# Mutating a helical minibinder against a Spo0A homolog

The site on the stage 0 sporulation protein A (Spo0A) homolog from Bacillota poses a problem of mixed chemistry. One helix presents isoleucine and phenylalanine beside a glycine and among acidic glutamates, while a neighboring loop and helix offer proline, methionine, hydroxyls and backbone amides. A binder has to cover the nonpolar surface while leaving the polar groups with partners or access to water.

Target sequence: MTEVKETIYIADDDANIREGIKIFLESEGYRVTVFKNGDLLFEQFKSAPCDLVILDVMMPGSDGFLICAELRKISTVPIIMLTARDTELDYATGINLGSDDYFTKPFSTMSLVMRVKAIFRRIQYERNSVLSQSNFVKLSFGNITIDEKQKLPR

Starting binder, 63 residues: MSLEEKIRRAAKLFAQMFEQDVEIYREEAGASGSYSEEDDIALLELYLEQLAKVIRYLRRQAQ

Structure prediction before any mutation:
């Protein structure tokens, strides 16, 4: 099958959350590294970037939103935030800092894992579509472009 | 940690995940009244299927 293992970094101070998500994702074929806090995750990311980050907002040490902002200064890696329930400010702050998604605690581990898979599937699909089509342009001038079936610009 | 201990730990974690999901989905469905015992069973079957994947993974890793 595929030999490339997507890598995932997870920072959360709850051992059950870290362990549960880790074993679940590893059984799906991902390489997972877990961290007790976001500062450790960020240091590791700087030396060895991963393909997706799962980041708890409320951890000892640096605030998860701060870590998200620091990551965005150096990468476009997908970030999923795990946040305290029902604070519109936390949601708005995460979106403004560039997180791709978030889950409110308590959350379904099954749903989180499915979202991770969907994110990687979307990325792979976009790469395959670019390589196989090469004609995404609808026509920047009116609608002139394209694929084989739409070669007649207007 | 032995393979048996890893499997027991995984089973315990999955039971906790299942129980948490039941509570989450019951709260979401509470206003609509749409949640049923069949939903609990379907959810449990999904968790059992995933736990089987985890067990196979753990066995391969131990080799």
């Amino acid at each position: 099958m595929t030999e490339v293992k997507e890598t995932i970094y997870i920072a959360d101070d709850d051992a059950n959350i870290r362990e549960g998500i880790k074993i679940f994702l590893e059984s799906e074929g991902y390489r997972v590294t877990v961290f007790k806090n976001g500062d450790l995750l960020f240091e590791q990311f700087k030396s060895a970037p991963c393909d997706l980050v799962i980041l708890d907002v409320m951890m000892p040490g640096s605030d998860g939103f701060l870590i998200c902002a620091e990551l965005r200064k150096i990468s476009t890696v997908p970030i999923i935030m795990l946040t305290a329930r029902d604070t519109e400010l936390d949601y708005a702050t995460g979106i403004n800092l560039g997180s791709d998604d978030y889950f409110t605690k308590p959350f379904s581990t099954m749903s989180l894992v499915m979202r991770v898979k969907a994110i990687f599937r979307r990325i792979q699909y976009e790469r395959n579509s670019v390589l196989s089509q090469s004609n995404f342009v609808k026509l920047s001038f009116g609608n002139i472009t394209i694929d084989e079936k739409q070669k007649l610009p207007r | 940690m032995s393979l048996e201990e890893k499997i027991r730990r995984a089973a315990k974690l999955f039971a906790q995940m299942f129980e948490q999901d039941v509570e989450i989905y019951r709260e979401e469905a509470g206003a609509s009244g749409s949640y049923s015992e069949e939903d609990d069973i379907a959810l449990l079957e999904l968790y059992l299927e995933q736990l089987a994947k985890v067990i196979r993974y753990l066995r391969r890793q131990a080799q």

All structures and binding effects described here are computational predictions, with no experimental measurement behind them.

In the starting design, binder helix 1 runs from target Asn16 and Glu19 to the target loop at Pro106, Phe107 and Ser108. Binder helix 2 covers target Ile23, Phe24 and Met110 and makes polar contacts with target Glu26, Ser27 and Glu28. Each mutant is made from, and compared with, the best design so far, called the template.

## Helix 2 beside target Phe24 and Met110

The mutant carrying L46F and Y47V is a far poorer predicted binder. In the template, binder Tyr47 rests against target Met110, which binder Leu46 only grazes. Valine may be too short to replace the ring, but the mutant cannot be placed reliably on the target, and the two effects cannot be separated.

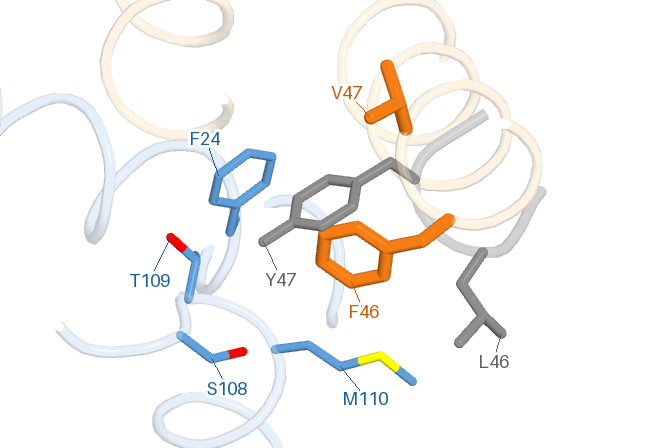
Y47V and L46F beside target Phe24, Ser108, Thr109 and Met110, with old side chains in gray, new ones in orange and target residues in blue. These views use one predicted model apiece and draw its polar contacts as dashes; the text follows the consensus of the predictions, so the two can differ.

With Y47W and Q50A, the modelled interface improves. Binder Trp47 keeps the contact with target Met110 and also reaches target Phe24. Binder Ala50 still touches that phenylalanine, although it gives up the glutamine's hydrogen bonds to target Ser27 and Glu28. Elsewhere, binder Asp21 gains a hydrogen bond to the backbone of target Thr109. A broader ring with a smaller neighbor plausibly covers the nonpolar patch well enough to outweigh the lost bonds. Both mutations enter the template.

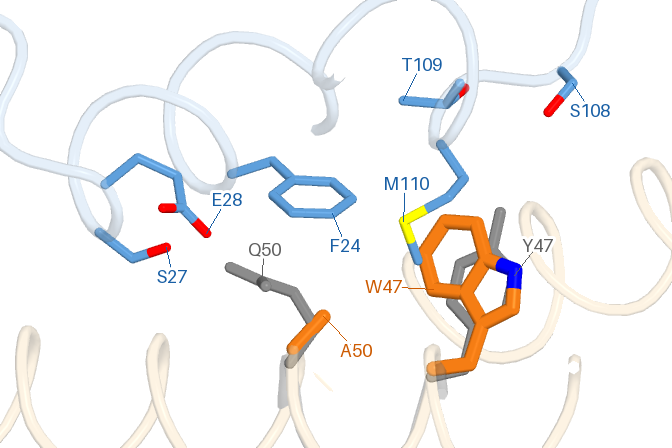
Y47W and Q50A with target Phe24, Ser27, Glu28 and Met110.

## The target loop and the face around Ser27

The predicted effect of Q20F with K53D is strongly negative. Binder Gln20 normally lies against target Pro106 and hydrogen-bonds to the backbone of target Phe107, while binder Lys53 forms a salt bridge with target Glu28, despite sitting near target Lys117. No dependable complex emerges for the mutant. Phenylalanine cannot supply the hydrogen bond, and aspartate would face a like charge in the glutamate, so either could be responsible.

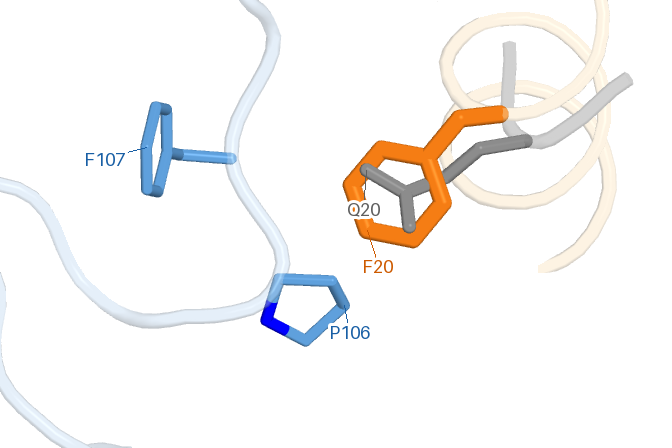
Q20F beside target Pro106 and Phe107.

V54A together with Q61E comes out ahead in the prediction and becomes the template. Binder Val54 sits against target Ile23 and Ser27, whereas alanine only brushes them, and binder residue 61 has no persistent contact in either form. Binder Leu13 now reaches target Gly20, binder Phe14 reaches target Ile23, and binder Asp21 adds a hydrogen bond to the backbone of target Met110. Binder Tyr57, however, loses target Ile23. The smaller residue at 54 may let helix 1 settle closer, though a contribution from the new charge is not excluded.

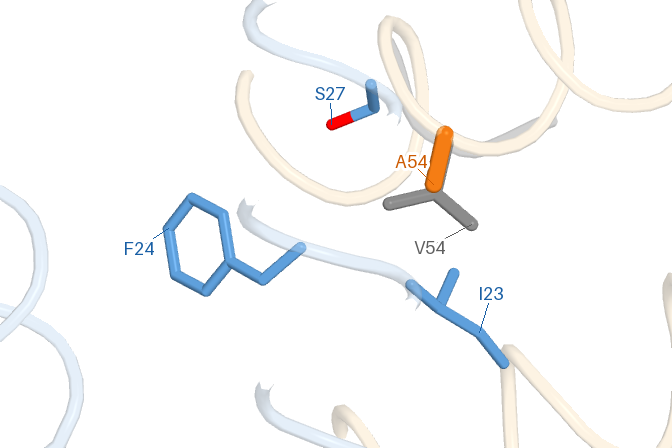
V54A opposite target Ile23, Phe24 and Ser27.

When R9T is paired with A54L, the modelled interface deteriorates sharply. Binder Arg9 provides a hydrogen bond to target Asn16 and a salt bridge to target Glu19, which a short, neutral threonine is unlikely to replace. Leucine also adds bulk where binder Ala54 faces target Ile23 and Ser27. Both explanations are inferences, since the mutant's position on the target is uncertain.

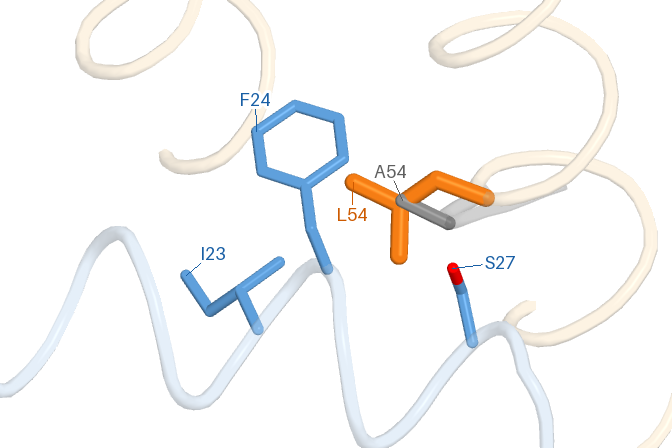
A54L opposite target Ile23, Phe24 and Ser27.

## The center, from target Gly20 to Ser108

Combining F14I and W47Y gives a much poorer predicted binder, with no trustworthy bound arrangement. In the template, binder Phe14 covers target Ile23 and Phe24, and binder Trp47 spans target Phe24, Thr109 and Met110. Shrinking both side chains probably leaves the target phenylalanine less well enclosed.

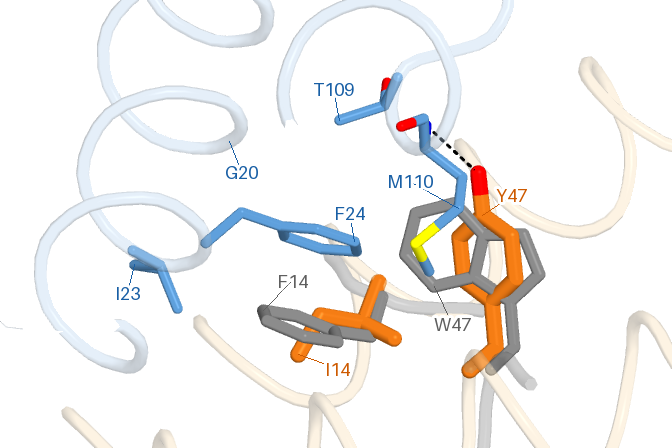
W47Y and F14I around target Gly20, Ile23, Phe24, Thr109 and Met110.

The F14Y and D21Q mutant falls far behind in the prediction. Binder Asp21 hydrogen-bonds to target Ser108 and to the backbone of target Thr109 and Met110, a natural role for a carboxylate at the start of a helix. Glutamine is longer and neutral, and tyrosine at binder position 14 would bring a hydroxyl toward nonpolar target Ile23 and Phe24. Either mismatch could explain why no convincing complex forms in the model.

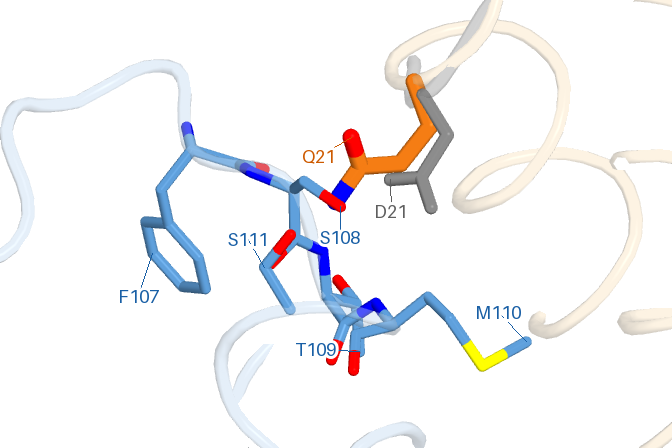
D21Q, superimposed on the earlier design's pose, with target Ser108, Thr109, Met110 and Ser111.

For D21P with A54K, the predicted effect is heavily negative, and the binding geometry is unresolved. Proline removes the carboxylate that engages target Ser108 through Met110 and may also distort binder helix 1. Lysine puts a long, charged chain where alanine only skims target Ile23 and Ser27.

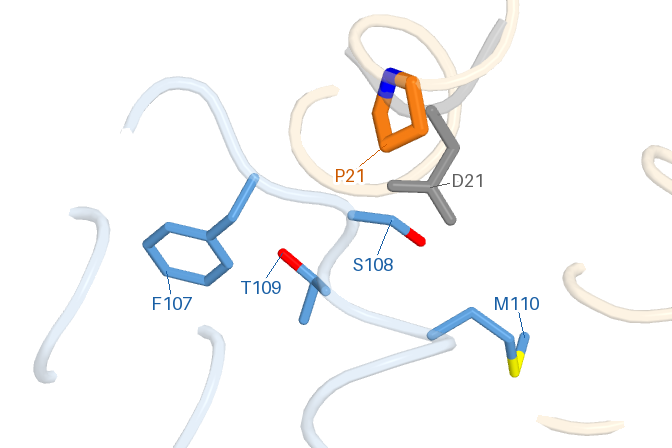
D21P, overlaid on the earlier design's pose, with target Phe107, Ser108, Thr109 and Met110.

M17Q and Y57M together make a far poorer predicted binder. Binder Met17 lies across target Gly20 and Thr109, where a flexible nonpolar chain can fill the space over the glycine. Binder Tyr57 leans on target Glu26 and Ser27 and hydrogen-bonds to the glutamate. The mutant's contacts cannot be read reliably, but glutamine would presumably bury a polar amide, and methionine lacks the tyrosine hydroxyl.

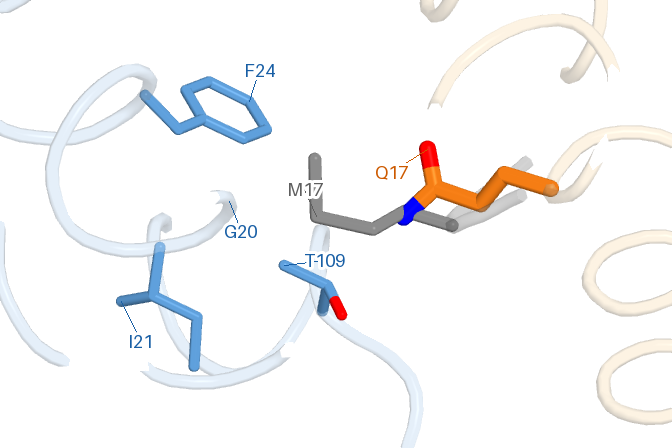
M17Q, placed on the earlier design's pose, with target Gly20, Ile21, Phe24 and Thr109.

## The two ends of the helix 1 contact

Introducing R9K and A54L leaves the design far behind in the prediction, without a well-defined complex. Lysine keeps the charge that binder Arg9 offers target Glu19, although it may not also reach target Asn16. A similar result with both threonine and lysine casts suspicion on the shared leucine at binder position 54, but a specific need for arginine remains possible.

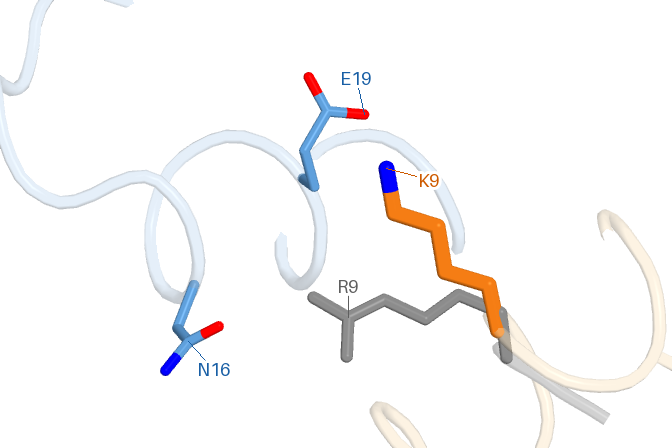
R9K beside target Asn16 and Glu19.

The modelled interface deteriorates severely with I24F and A54H. Binder Ile24 rests on target Pro106 and Phe107, and binder Ala54 lightly meets target Ile23 and Ser27. Rigid rings could crowd either location, although the model offers no credible placement in which to check this.

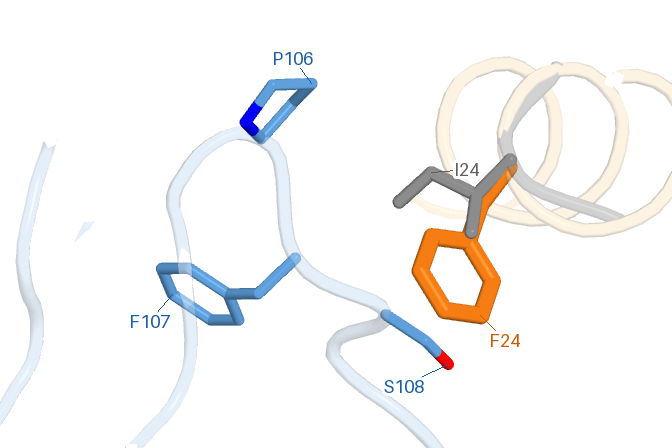
I24F, superimposed on the earlier design's pose, with target Pro106, Phe107 and Ser108.

## Aromatic contacts and their neighbors

F14L combined with Y57H has a large negative predicted effect and no reliable docking. Leucine remains nonpolar but lacks the flat face that binder Phe14 presents to target Ile23 and Phe24. Histidine is shorter than binder Tyr57 and may miss its hydrogen bond to target Glu26. Isoleucine, tyrosine and leucine at position 14 all accompany large losses, suggesting a preference for phenylalanine, though none is tested alone.

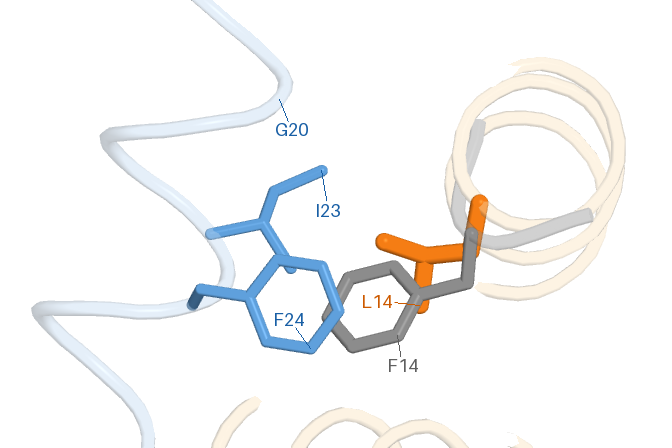
F14L near target Gly20, Ile23 and Phe24.

With F18Y and W47Y, predicted binding is essentially unchanged, and the template is retained. Binder residue 18 makes no lasting target contact in either form. Binder Tyr47 keeps target Phe24 and Met110, trading the tryptophan's contact with target Thr109 for a hydrogen bond to the Met110 backbone. Binder Tyr57 and Leu58 also pick up target Ile23. Either ring therefore seems acceptable at 47, which points to F14I as the likelier cause of the loss in its earlier pairing with W47Y.

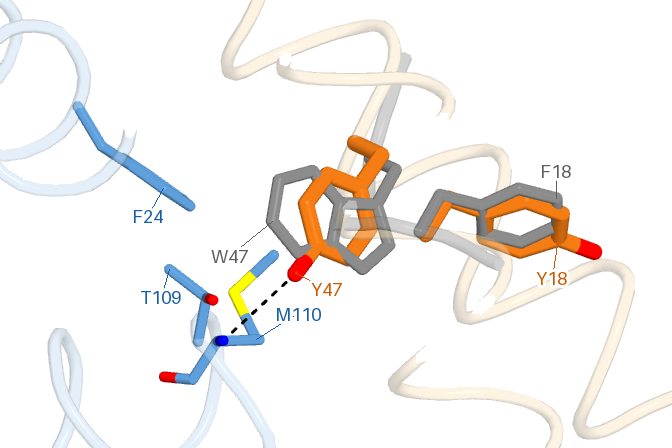
W47Y and F18Y with target Phe24, Thr109 and Met110.

The I24H and L46F mutant comes out behind in the prediction. Binder His24 touches target Ser108 in place of target Pro106 and Phe107, and binder Arg9 loses its hydrogen bond to target Asn16. Binder Phe46 meets target Phe24 and Met110, where leucine only grazes the methionine, and binder Leu43 also gains target Met110. The added packing apparently fails to offset the losses along helix 1. Because Phe46 is compatible with a defined complex here, Y47V looks the more damaging half of the first mutant, although the templates differ.

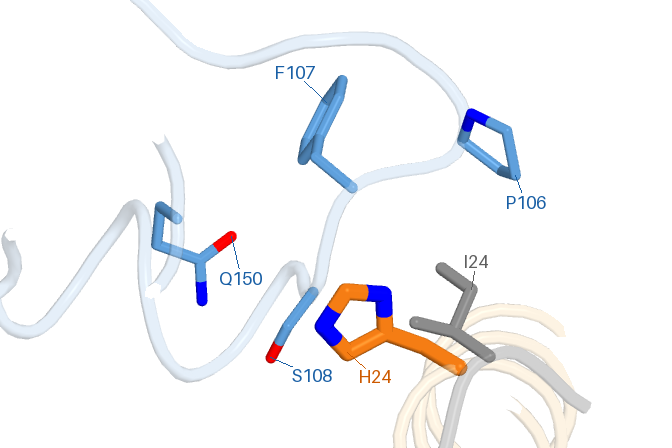
I24H with target Pro106, Phe107, Ser108 and Gln150.

## The surface over target Gly20 and the binder's periphery

Pairing L13M with K53T yields a much poorer predicted binder whose orientation is uncertain. Binder Leu13 fits against target Asn16, Glu19 and Gly20, and a more flexible methionine may fit less snugly. Threonine removes the salt bridge to target Glu28. Both replacements of binder Lys53 accompany large losses, consistent with that pairing mattering more than any repulsion from target Lys117.

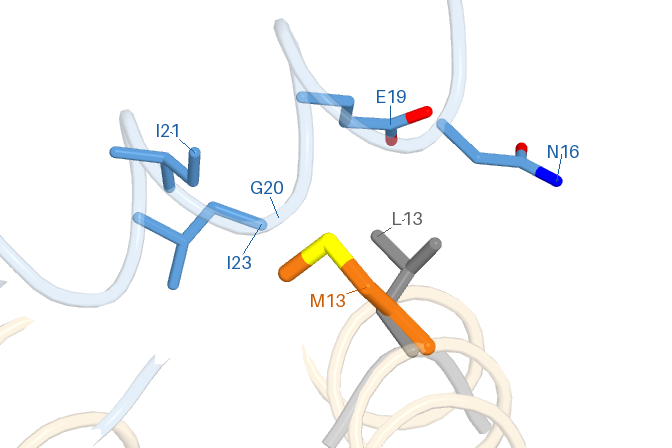
L13M, overlaid on the earlier design's pose, with target Asn16, Glu19, Gly20 and Ile23.

Under M17V and A54L, the modelled interface deteriorates greatly, leaving no dependable bound structure. Branched valine probably cannot span target Gly20 and Thr109 as binder Met17 does. Leucine again replaces binder Ala54 opposite target Ile23 and Ser27, however, so the valine's share is unclear.

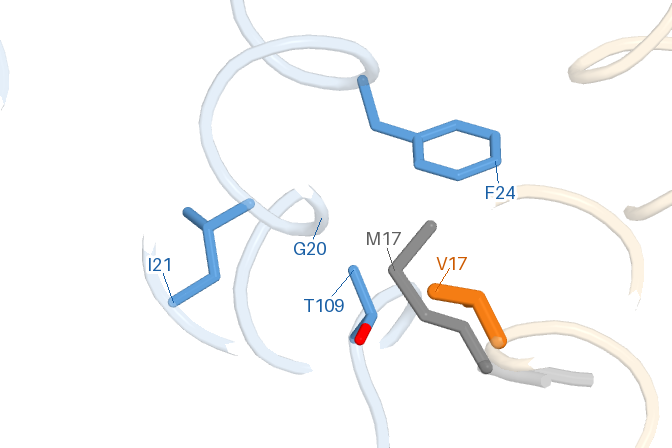
M17V near target Gly20, Ile21, Phe24 and Thr109.

The predicted effect of Q16S with M17R is strongly negative. Binder Gln16 only brushes target Asn16, making the loss of binder Met17 the likelier cause. The mutant has no secure placement, but arginine would bring a bulky charged group into the space between target Gly20 and Thr109.

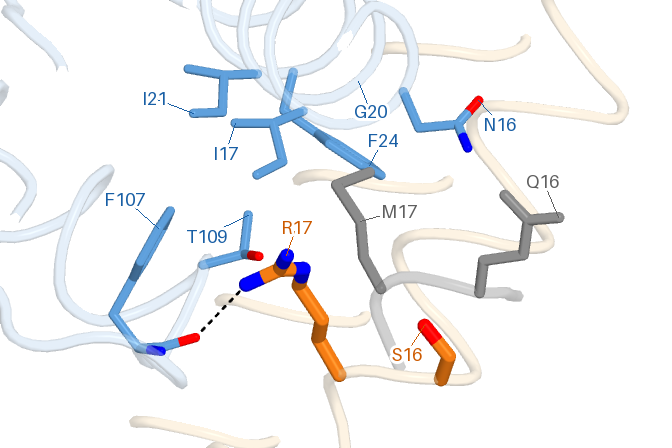
M17R and Q16S with target Asn16, Gly20, Phe24, Phe107 and Thr109.

The mutant carrying D39A and I55V comes out far ahead in the prediction, and both mutations are kept. Neither binder position holds a steady contact with the target before or after, so the contacts do not explain the gain. Alanine favors helices more than aspartate does, and valine might adjust the binder's internal packing, but both ideas are conjecture.

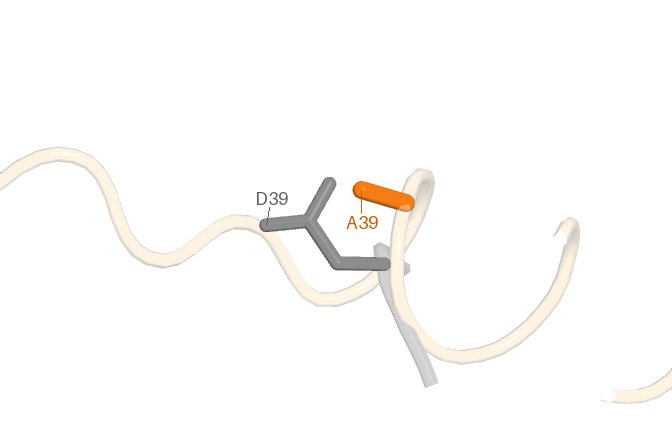
D39A on the binder, with no target residue close enough to be drawn.

## The interface as a whole

The best design carries D39A, Y47W, Q50A, V54A, I55V and Q61E. It is a far better predicted binder than the starting design, and its interface is modelled with confidence.

Final sequence: MSLEEKIRRAAKLFAQMFEQDVEIYREEAGASGSYSEEADIALLELWLEALAKAVRYLRREAQ

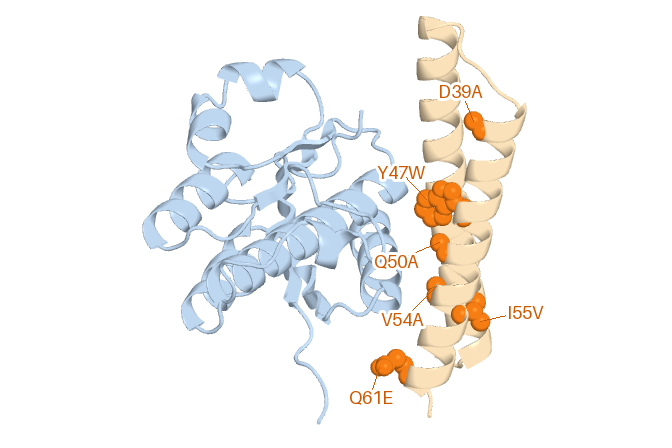
The final complex, with the target in pale blue, the binder in pale orange and side chains that differ from the start as orange spheres.

The predictions favor a nonpolar center, with binder Leu13 and Met17 over target Gly20, binder Ala10 and Phe14 against target Ile23, and Phe14 also on target Phe24. They favor a large aromatic at binder position 47, tryptophan or tyrosine, bridging target Phe24 and Met110, with small residues at binder positions 50 and 54.

Around this center, the preferred side chains match the target's polar groups. Binder Asp21 engages target Ser108 and the adjoining backbone, and binder Gln20 bonds to the backbone of target Phe107, with binder Ile24 covering the same loop. Binder Arg9 and Lys53 pair with target Glu19 and Glu28, respectively, and binder Tyr57 hydrogen-bonds to target Glu26.

Because the mutations come in pairs, each individual preference is an inference. Taken together, the predictions argue against bulk at binder position 54, polar or short residues at 17, rings at 20 or 24, replacement of Phe14, and loss of the charges at 9, 21 and 53. They also favor attention to positions outside the contact surface, where changes can considerably improve predicted binding.